A tryptophan on a helix is the most distinctive residue of this site on the target, a DUF7079 family protein from Xanthomonadales. Near its large ring lie polar helical residues, another aromatic patch and an acidic loop. The binder is an antibody Fv. All structures and binding effects described here are computed, and none has been measured.

Target sequence: MDARARMDLWEAFSDFFLDTELDEITFQHAARVVRRSGATRDEAEGVLWNEVFPVLYWNPQSVAGEWAGRPREWLVAHIRPSEGPARKVGPAWIVQEVEGCWEKVLEHLGSHA

Starting Fv: VH: QVQLTESGPGLVAPSQSLSITCTVSGFPLSRSAMHWVRQPPGKGLEWLVVINTLDGPFYNSALKSRLSISKDNSKSQVFLKMNSLQTDDTAMYYCARGYIMDYWGQGTTLTVSS VL: DIELTQSPATLSVTPGDSVSLSCRASQSSEGDPHWYQQKSHESPRLLIKYASQLASGIPSRFSGSGSGTDFTLSINSVETEDFGMYFCQQAGTNTITFGGGTKLEIK

In silico complex, binder last:
């Protein structure tokens, strides 16, 4: 997976951590980016859990009234590639939420198979 | 601006139940994890419970048989119930927001006295 | 559950001194700890996230370091508004634990 594709995954997965209501458009978009990236399901899951999650799950962007998406430049400055199987390191109550997001992405990947 | 405000009964007799409310503003409760933390007079902080954005409760294991958490997103309120109160449940009770408790309410005092 | 031991329990200093507060975990945890300040009659305030990242609005005289089981909060040149309680906090898989606290007081 090339560097541009990895950054596209970072951006798509970062939407899971916004303080706005998530909808099926969010998960459809993430699934589309996974397909375009050429990443396997396991590789994309690794990007979510090993690269995006450790940086963003603490994200203070839950400030109300602010459209708080992180710009691509910020993601590139703070996220680092980390190869290997998905490592879900964090509090169970946060991990549960993000697992729910990933399961919805998988549903959209399976639906378009 | 983010605001959290706790309200509760103040004084309760032993063996009774506590019900306290955290009213929030300035952010969507539906997208925020919410915690309850207490502090006995002159002592440290004790985490009680979190309710996540899927309404999943995760309780302090030592207290979970006596605790219940719920929320009403439309009223921007989080509710804590604690049963079988004893005098050592006397504390300041705080609600706090987020994966990392970045905003705290001012707290509400509970005194459990016979 | 992971136990957090903070030391010293009390630290008496003169404004202008530089200090370090210790937080030791009973075992390695998932994620690095956070640090909170609590002044008299106030709610806790987040200072440091993930052992070393300053929270929004926190003066640069505060810093955090450490890894594994040993973590430190440092205050370079203590100011009069810094006196109060300091707590470390970490999350286990299903619980959140606070240390017992360090009181920073004027000498």
């Amino acid at each position: 997976m090339d560097a541009r594709a990895r950054m596209d995954l970072w951006e798509a997965f970062s939407d899971f951590f916004l303080d706005t209501e998530l909808d099926e458009i969010t998960f459809q978009h993430a699934a589309r980016v996974v397909r375009r990236s050429g990443a396997t399901r396991d590789e994309a899951e690794g990007v979510l859990w090993n690269e995006v999650f450790p940086v963003l799950y603490w994200n203070p962007q839950s400030v109300a009234g602010e459209w708080a998406g992180r710009p691509r430049e910020w993601l590139v400055a703070h996220i680092r590639p980390s190869e290997g199987p998905a490592r879900k390191v964090g509090p169970a109550w946060i991990v549960q939420e993000v697992e729910g997001c990933w399961e919805k992405v998988l549903e959209h990947l399976g639906s378009h198979a | 601006q983010v605001q959290l405000t706790e309200s509760g009964p103040g004084l309760v007799a032993p063996s009774q139940s506590l019900s306290i409310t955290c009213t929030v503003s300035g952010f969507p409760l539906s997208r925020s994890a919410m915690h309850w933390v207490r502090q006995p007079p002159g002592k440290g902080l004790e985490w009680l419970v979190v309710i996540n954005t899927l309404d999943g409760p995760f309780y302090n294991s030592a207290l979970k048989s006596r605790l219940s958490i719920s929320k009403d997103n439309s009223k921007s309120q989080v509710f804590l119930k604690m049963n079988s109160l004893q005098t050592d449940d006397t504390a300041m009770y705080y609600c706090a927001r987020g994966y990392i408790m970045d905003y705290w309410g001012q707290g509400t005092t509970l005194t459990v006295s016979s | 559950d992971i136990e957090l031991t903070q030391s010293p329990a009390t630290l008496s200093v003169t404004p202008g001194d530089s200090v370090s507060l210790s937080c030791r975990a009973s075992q390695s945890s998932e994620g690095d700890p956070h640090w909170y300040q609590q002044k008299s009659h106030e709610s806790p305030r987040l200072l440091i996230k993930y052992a070393s990242q300053l929270a929004s609005g926190i003066p640069s005289r505060f810093s955090g370091s450490g890894s594994g089981t040993d973590f430190t909060l440092s205050i370079n040149s203590v100011e009069t508004e810094d006196f109060g309680m300091y707590f470390c906090q970490q999350a286990g898989t299903n619980t959140i634990t606070f240390g017992g606290g360090t009181k920073l007081e004027i000498k």

Numbering runs sequentially along each chain and follows no antibody scheme. The prefixes H: and L: mark the binder's heavy and light chains, and residues without a prefix belong to the target. At the outset, H:A33, H:H35, H:V50, H:F58 and H:Y99 gather around the tryptophan, W93. Each trial modifies the current lead and is compared with it.

## Trial 1: H:F58Y/H:Y99N

H:F58, in CDR-H2, lies against A92, W93 and Q96. H:Y99, in CDR-H3, contacts Y57, W93 and I94 and hydrogen-bonds to E97. Replacing both is predicted to destabilize the complex, and the starting design remains the lead. The variant has no reliable placement on the target. Losing the broad tyrosine ring or adding a hydroxyl near W93 could each be responsible.

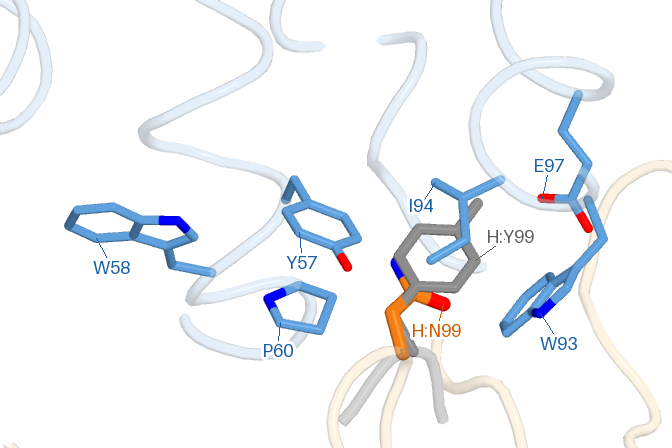
H:Y99N is shown near Y57, W93, I94 and E97, with the old side chain gray, the new one orange and target residues blue. Only one of the repeated predictions is pictured each time, with dashes for its possible hydrogen bonds; a bond that most other predictions lack is treated as absent in the text.

## Trial 2: H:L54I/L:E30F

H:L54 rests on Q96 and E97, while L:E30, in CDR-L1, touches V89. The pair is predicted to stabilize the complex and is carried forward. The binding pose shifts: H:I54 keeps the leucine's partners, and L:F30 extends across V89, G90 and P91. An aromatic ring plausibly suits this nonpolar loop better than a carboxylate does, although neither substitution is tested alone.

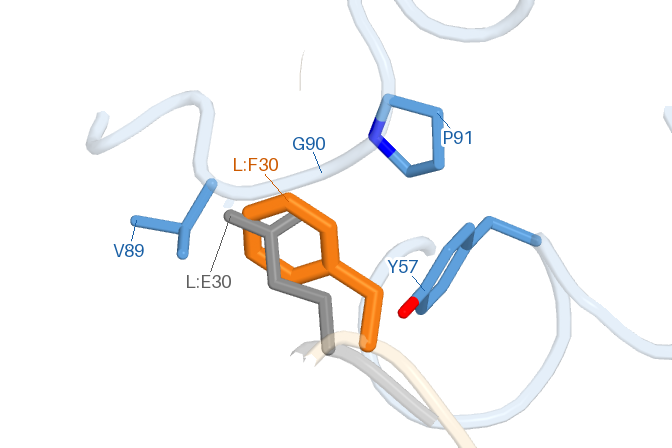
L:E30F is shown beside V89, G90 and P91, with the old binder laid onto the new pose.

## Trial 3: H:H35F/L:F30Q/L:N94W

H:H35 now only grazes W93, L:F30 covers V89 through P91, and L:N94, in CDR-L3, just reaches A92. Predicted stability is essentially unchanged, so the lead is kept. H:F35 remains marginal, L:Q30 only brushes Y57, V89 and G90, and L:W94 settles against A92. Packing gained by the tryptophan may offset packing lost with the phenylalanine.

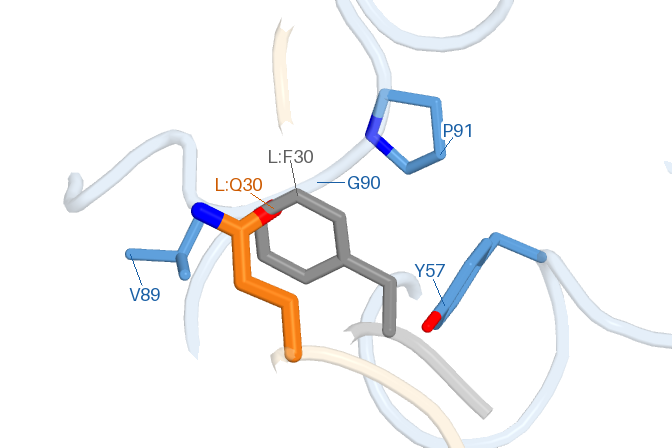
L:F30Q is shown with Y57, V89, G90 and P91.

## Trial 4: H:F58Y/L:F30D/L:G31K

These substitutions alter H:F58 beside W93, L:F30 on the V89 loop, and L:G31, which lightly touches Y57. Together they are predicted to destabilize the complex severely and are dropped. No dependable pose emerges. Charged side chains may be costly to bury against the nonpolar loop, but their effect cannot be separated from that of H:F58Y.

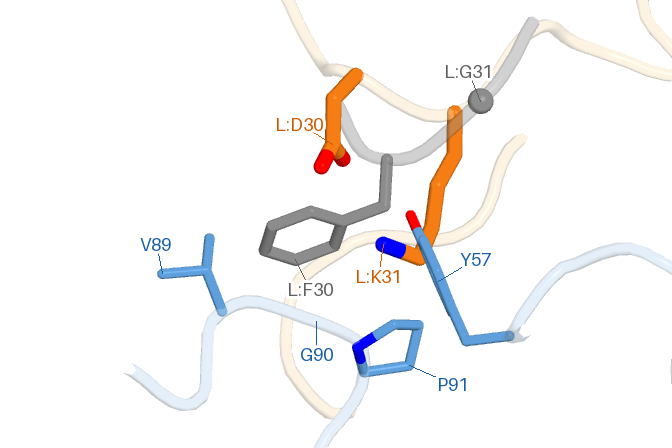
L:F30D/L:G31K is shown near Y57, V89, G90 and P91, with the variant laid onto the lead's pose.

## Trial 5: H:F58Y/H:Y99N

The pair from trial 1 is now applied to the current lead. H:F58 still contacts A92, W93 and Q96, while H:Y99 lies against P60, I94 and E97 and hydrogen-bonds to that glutamate. A large destabilization is predicted, and the lead stands. The variant's position is again uncertain, so the substitutions from trial 2 do not appear to compensate for this pair.

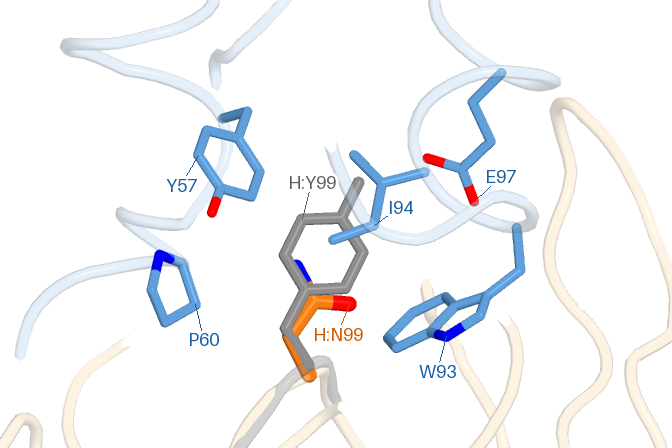
H:Y99N is shown near P60, I94 and E97, with the variant laid onto the lead's pose.

## Trial 6: H:Y99N/H:I100S

Both substitutions fall in CDR-H3, where H:Y99 bonds to E97 and H:I100 has no persistent target contact. The combination is predicted to destabilize the complex greatly and is set aside. It yields no trustworthy pose. Two small polar residues may leave this short loop with too little packing surface, and nothing is added to replace the tyrosine's bond to E97.

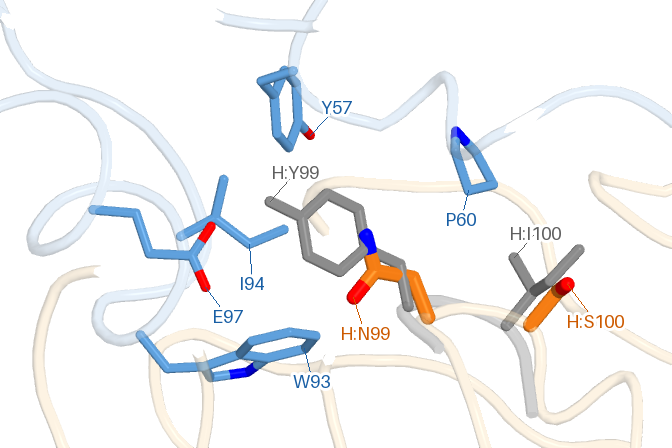
H:Y99N/H:I100S is shown near P60, W93, I94 and E97, with the variant laid onto the lead's pose.

## Trial 7: H:A33L/H:G56L/L:T93S

H:A33, in CDR-H1, skims W93, and H:G56 skims Q96. L:T93 forms a backbone-to-backbone hydrogen bond with A92. This set is predicted to destabilize the complex sharply, leaving the lead in place. With no reliable pose, explanations are tentative. Leucine at H:33 could put a nonpolar group beside the charge of E97, and replacing glycine could strain the CDR-H2 turn.

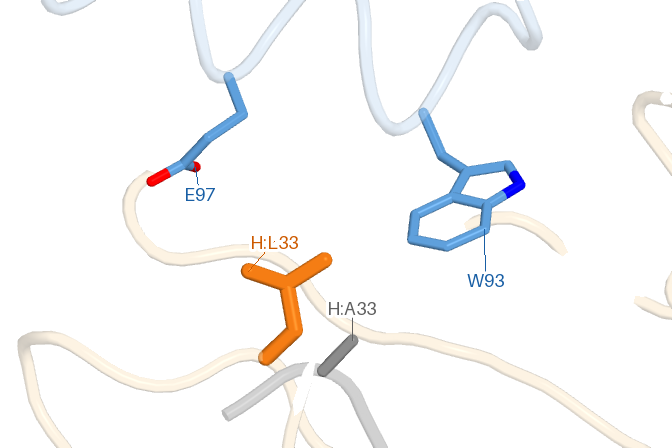
H:A33L is shown with W93 and E97.

## Trial 8: H:N52I/L:Y50V/L:G92I

H:N52 hydrogen-bonds to Q96 and the W93 backbone while lying against W93 and E97. L:Y50, in CDR-L2, contacts W58 and bonds to its backbone, and L:G92 just meets P91. The prediction is a much less stable complex, and the variant is discarded. Its placement is unresolved. Isoleucine and valine side chains cannot make the hydrogen bonds they replace, which may leave polar target groups without partners.

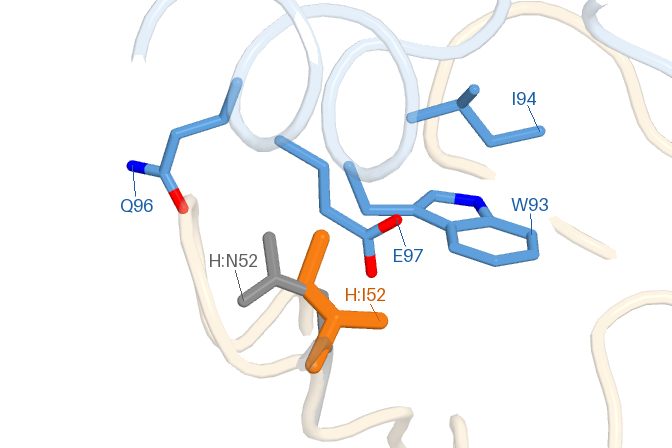
H:N52I is shown near W93, Q96 and E97, with the variant laid onto the lead's pose.

## Trial 9: H:A33Q/H:Y99N

H:A33 makes only slight contact with W93, whereas H:Y99 spans P60, I94 and E97 and donates a hydrogen bond to the glutamate. Changing them together is predicted to stabilize the complex, giving a new lead. H:Q33 lies against E97 and hydrogen-bonds to it, while H:N99 retains contact with I94.

The glutamine appears to take over the tyrosine's polar role, perhaps using space that the smaller asparagine frees. That would explain why H:Y99N fares differently in trials 1, 5 and 6, although other substitutions also accompany it there.

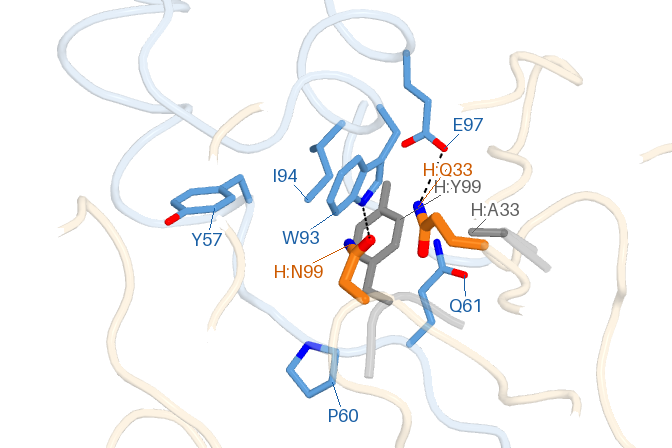
H:A33Q/H:Y99N is shown with P60, W93, I94 and E97.

## Trial 10: H:S32R/L:A91V/L:T93D

H:S32 has no steady partner on the target, L:A91 grazes P91 and W93, and L:T93 bonds through its backbone to A92. All three substitutions are retained, as the set is predicted to stabilize the complex. H:R32 forms a salt bridge with D19, and L:V91 fits against P91 and W93. L:D93 preserves the backbone bond, and H:N99 gains one to the backbone of Y57. Charge pairing and fuller nonpolar packing are both plausible contributors.

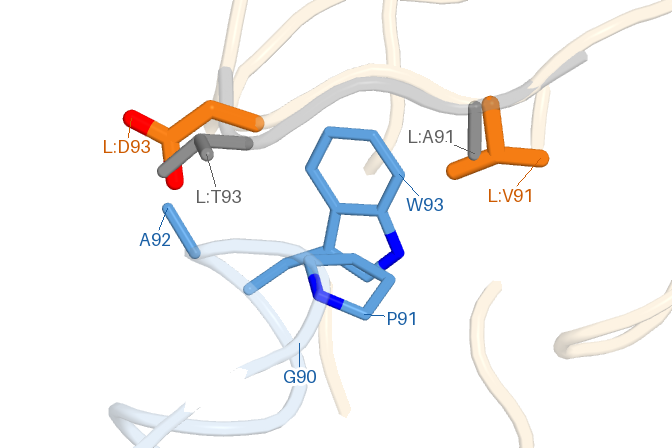
L:A91V/L:T93D is shown with P91, A92 and W93.

## Trial 11: H:V50I/H:G56Q/L:V91L

Each substitution enlarges a residue: H:V50 on W93, H:G56 at the edge of Q96, and L:V91 against P91 and W93. The result is predicted to destabilize the complex and is not kept. H:I50 and L:L91 both touch W93, but the leucine loses P91. H:Q56 bonds to Q96 and H:N99 to W93, while H:N52 and H:F58 lose their hold on Q96. The added bulk seems to displace existing contacts, so new hydrogen bonds bring no net gain.

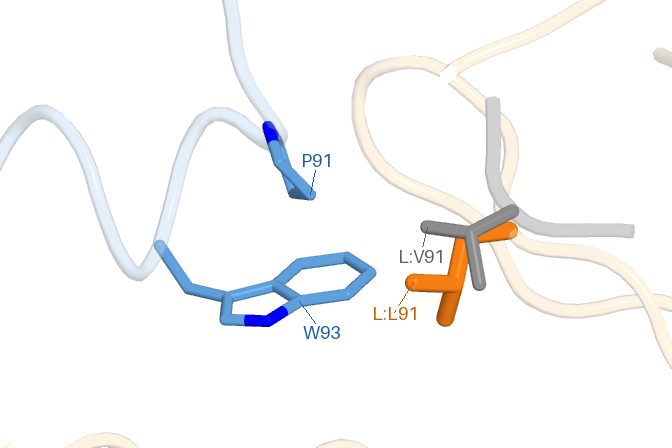
L:V91L is shown with P91 and W93.

## Trial 12: H:I54E/L:F30Y

H:I54 sits against Q96 and E97, and L:F30 against V89 through P91. Substituting both is predicted to destabilize the complex markedly, so the lead is unchanged. H:E54 forms a salt bridge with K104, L:Y30 adds W58 to its contacts, and L:Q53 engages P60. However, the hydrogen bonds from H:N99 to Y57 and from L:Y50 to W58 disappear. These losses, along with lost packing at H:54 and possible repulsion from E97, may outweigh the gains.

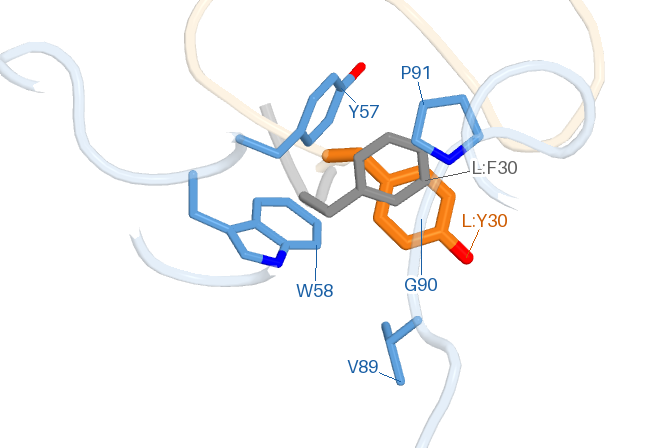
L:F30Y is shown with W58, V89, G90 and P91, with the old binder laid onto the new pose.

## Trial 13: H:S30T/H:R31N

In the acidic loop, E21 hydrogen-bonds to H:S30. H:R31 lies along D19 through L22 and bonds to the backbones of F16, L18 and T20. The pair is predicted to leave stability about the same, and the lead is retained. H:T30 barely reaches E21, while H:N31 touches T20 and bonds to the E21 backbone. H:W47 gains contact with W93, and H:N99 loses its bond to Y57. The contacts do not readily explain why giving up the arginine's network costs so little.

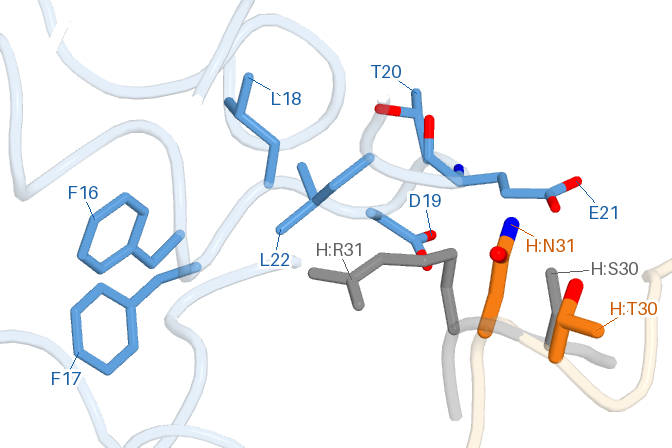
H:S30T/H:R31N is shown with the target segment from F16 to L22.

## Trial 14: H:P28L/L:P33F/L:Y50P

H:P28 brushes D19, and L:P33 makes no lasting target contact. L:Y50 lies against W58 and N59 and bonds to the W58 backbone. The three substitutions are predicted to stabilize the complex, and the variant becomes the lead. H:L28 rests on T20, L:F33 stays off the target, and L:P50 keeps contact with W58 without the hydrogen bond. The leucine's packing may help, as may changes in loop shape from removing and introducing prolines.

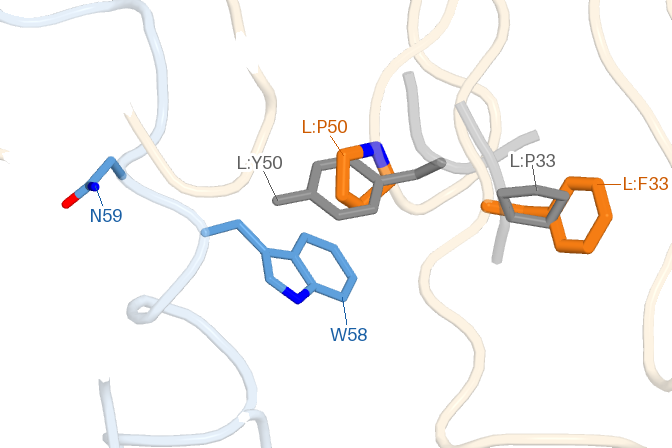
L:P33F/L:Y50P is shown with W58 and N59.

## Trial 15: H:M34V/H:F58Y/L:I96V

H:M34 has no regular contact with the target, whereas H:F58 and L:I96 both press on W93, the former also meeting A92 and Q96. This combination is predicted to destabilize the complex strongly and is abandoned. No convincing pose is found. Shortening L:I96 and adding a hydroxyl at H:58 may spoil the tryptophan's nonpolar surroundings, while H:M34V could disturb the support beneath CDR-H1.

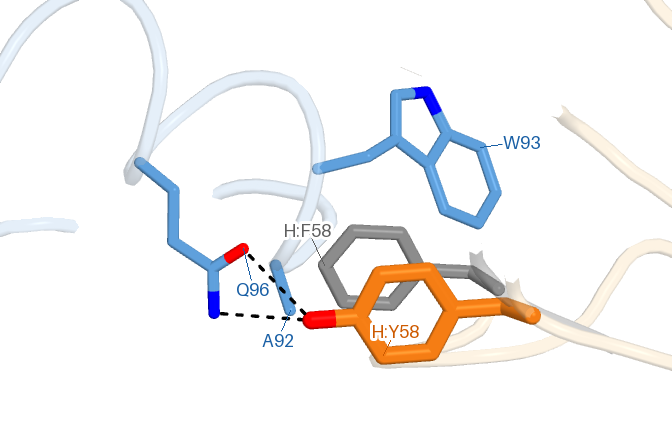
H:F58Y is shown with A92, W93 and Q96.

## Trial 16: H:F58Y/L:P50Y/L:I96V

The same substitutions at the W93 contacts H:F58 and L:I96 are joined by a return to tyrosine at L:P50, which touches W58. Predicted stability falls steeply, and the lead holds. The pose is again indeterminate. Because H:M34 is intact here, suspicion falls on the two substitutions shared with trial 15, without distinguishing between them.

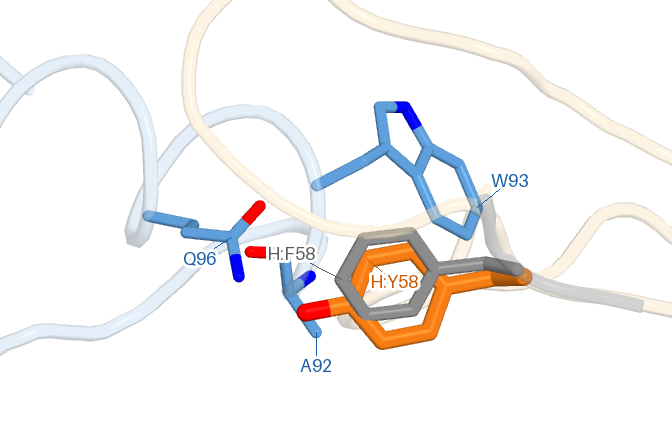
H:F58Y is shown near A92, W93 and Q96, with the variant laid onto the lead's pose.

## Trial 17: H:F58Y/L:P50Y/L:N94D

H:F58 contacts A92, W93 and Q96, L:P50 contacts W58, and L:N94 skirts A92 and W93. This variant is predicted to destabilize the complex substantially and is not adopted. In a shifted pose, H:Y58 keeps A92 and W93 and hydrogen-bonds to Q96. L:Y50 lies on W58, and L:D94 remains peripheral. Accommodating the hydroxyl may pull the binder out of its better fit. Every variant containing H:F58Y loses predicted stability, though it never appears alone.

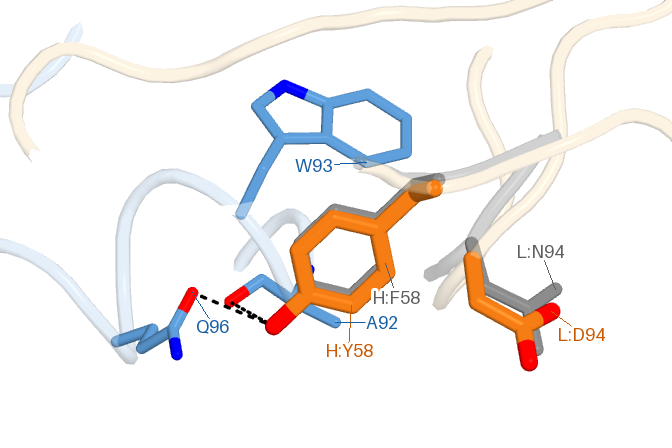
H:F58Y/L:N94D is shown with A92, W93 and Q96.

## Trial 18: H:R32N/L:P50Y

H:R32 forms the salt bridge with D19, and L:P50 lies against W58. No appreciable change in stability is predicted, so the lead stays. H:N32 has no steady target contact, while L:Y50 maintains contact with W58. Unless the two effects cancel, the salt bridge contributes little and L:50 accepts either ring. L:P50Y is therefore an unlikely main cause of the losses in trials 16 and 17.

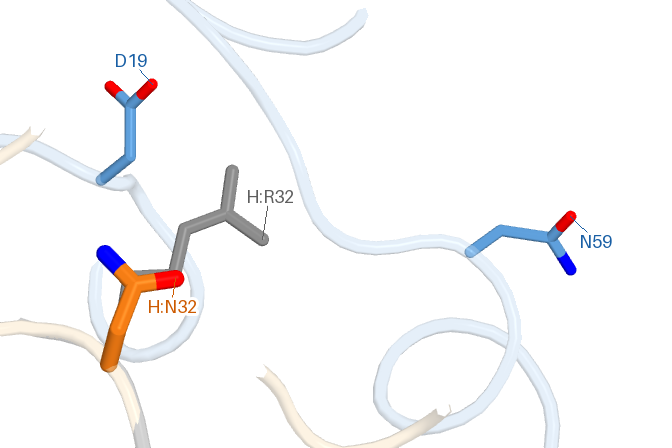
H:R32N is shown with D19 and N59.

## The resulting design

The best design is the lead from trial 14. It carries H:P28L/H:S32R/H:A33Q/H:L54I/H:Y99N and L:E30F/L:P33F/L:Y50P/L:A91V/L:T93D. Its interface is modelled with confidence, and its complex is predicted to be far more stable than the starting one.

Final Fv: VH: QVQLTESGPGLVAPSQSLSITCTVSGFLLSRRQMHWVRQPPGKGLEWLVVINTIDGPFYNSALKSRLSISKDNSKSQVFLKMNSLQTDDTAMYYCARGNIMDYWGQGTTLTVSS VL: DIELTQSPATLSVTPGDSVSLSCRASQSSFGDFHWYQQKSHESPRLLIKPASQLASGIPSRFSGSGSGTDFTLSINSVETEDFGMYFCQQVGDNTITFGGGTKLEIK

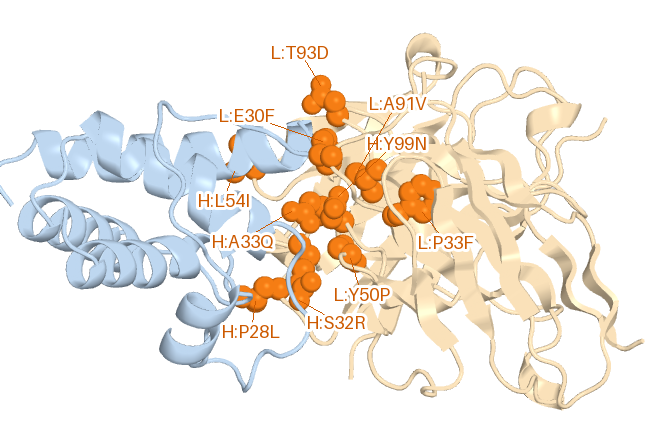
The whole final complex is shown with the target pale blue, the binder pale orange and side chains that differ from the start as orange spheres.

## What the target asks of a binder

The predictions favor a close, largely nonpolar fit around W93, supplied by H:V50, H:F58, L:V91 and L:I96. On the same helix, Q96 and E97 call for neutral hydrogen-bonding partners: H:N52 for Q96, and H:T53 and H:Q33 for E97, with H:I54 packing alongside. Asparagine at H:99 is favored in the company of H:Q33.

The V89 to P91 loop suits phenylalanine at L:30, and the backbone of L:93 pairs with A92. W58 accepts proline or tyrosine at L:50. The acidic loop is met by H:L28, H:S30, H:R31 and H:R32, although the last three appear replaceable.

The predictions weigh most consistently against tyrosine at H:58. They also disfavor combinations that resize the aliphatic residues around W93, remove the hydrogen bonds of H:N52, take a donor from E97 without replacement, or put an acid at H:54. Since all substitutions are tested in groups, these preferences are inferences. An added hydrogen bond or salt bridge is not enough to improve predicted stability when the surrounding fit suffers.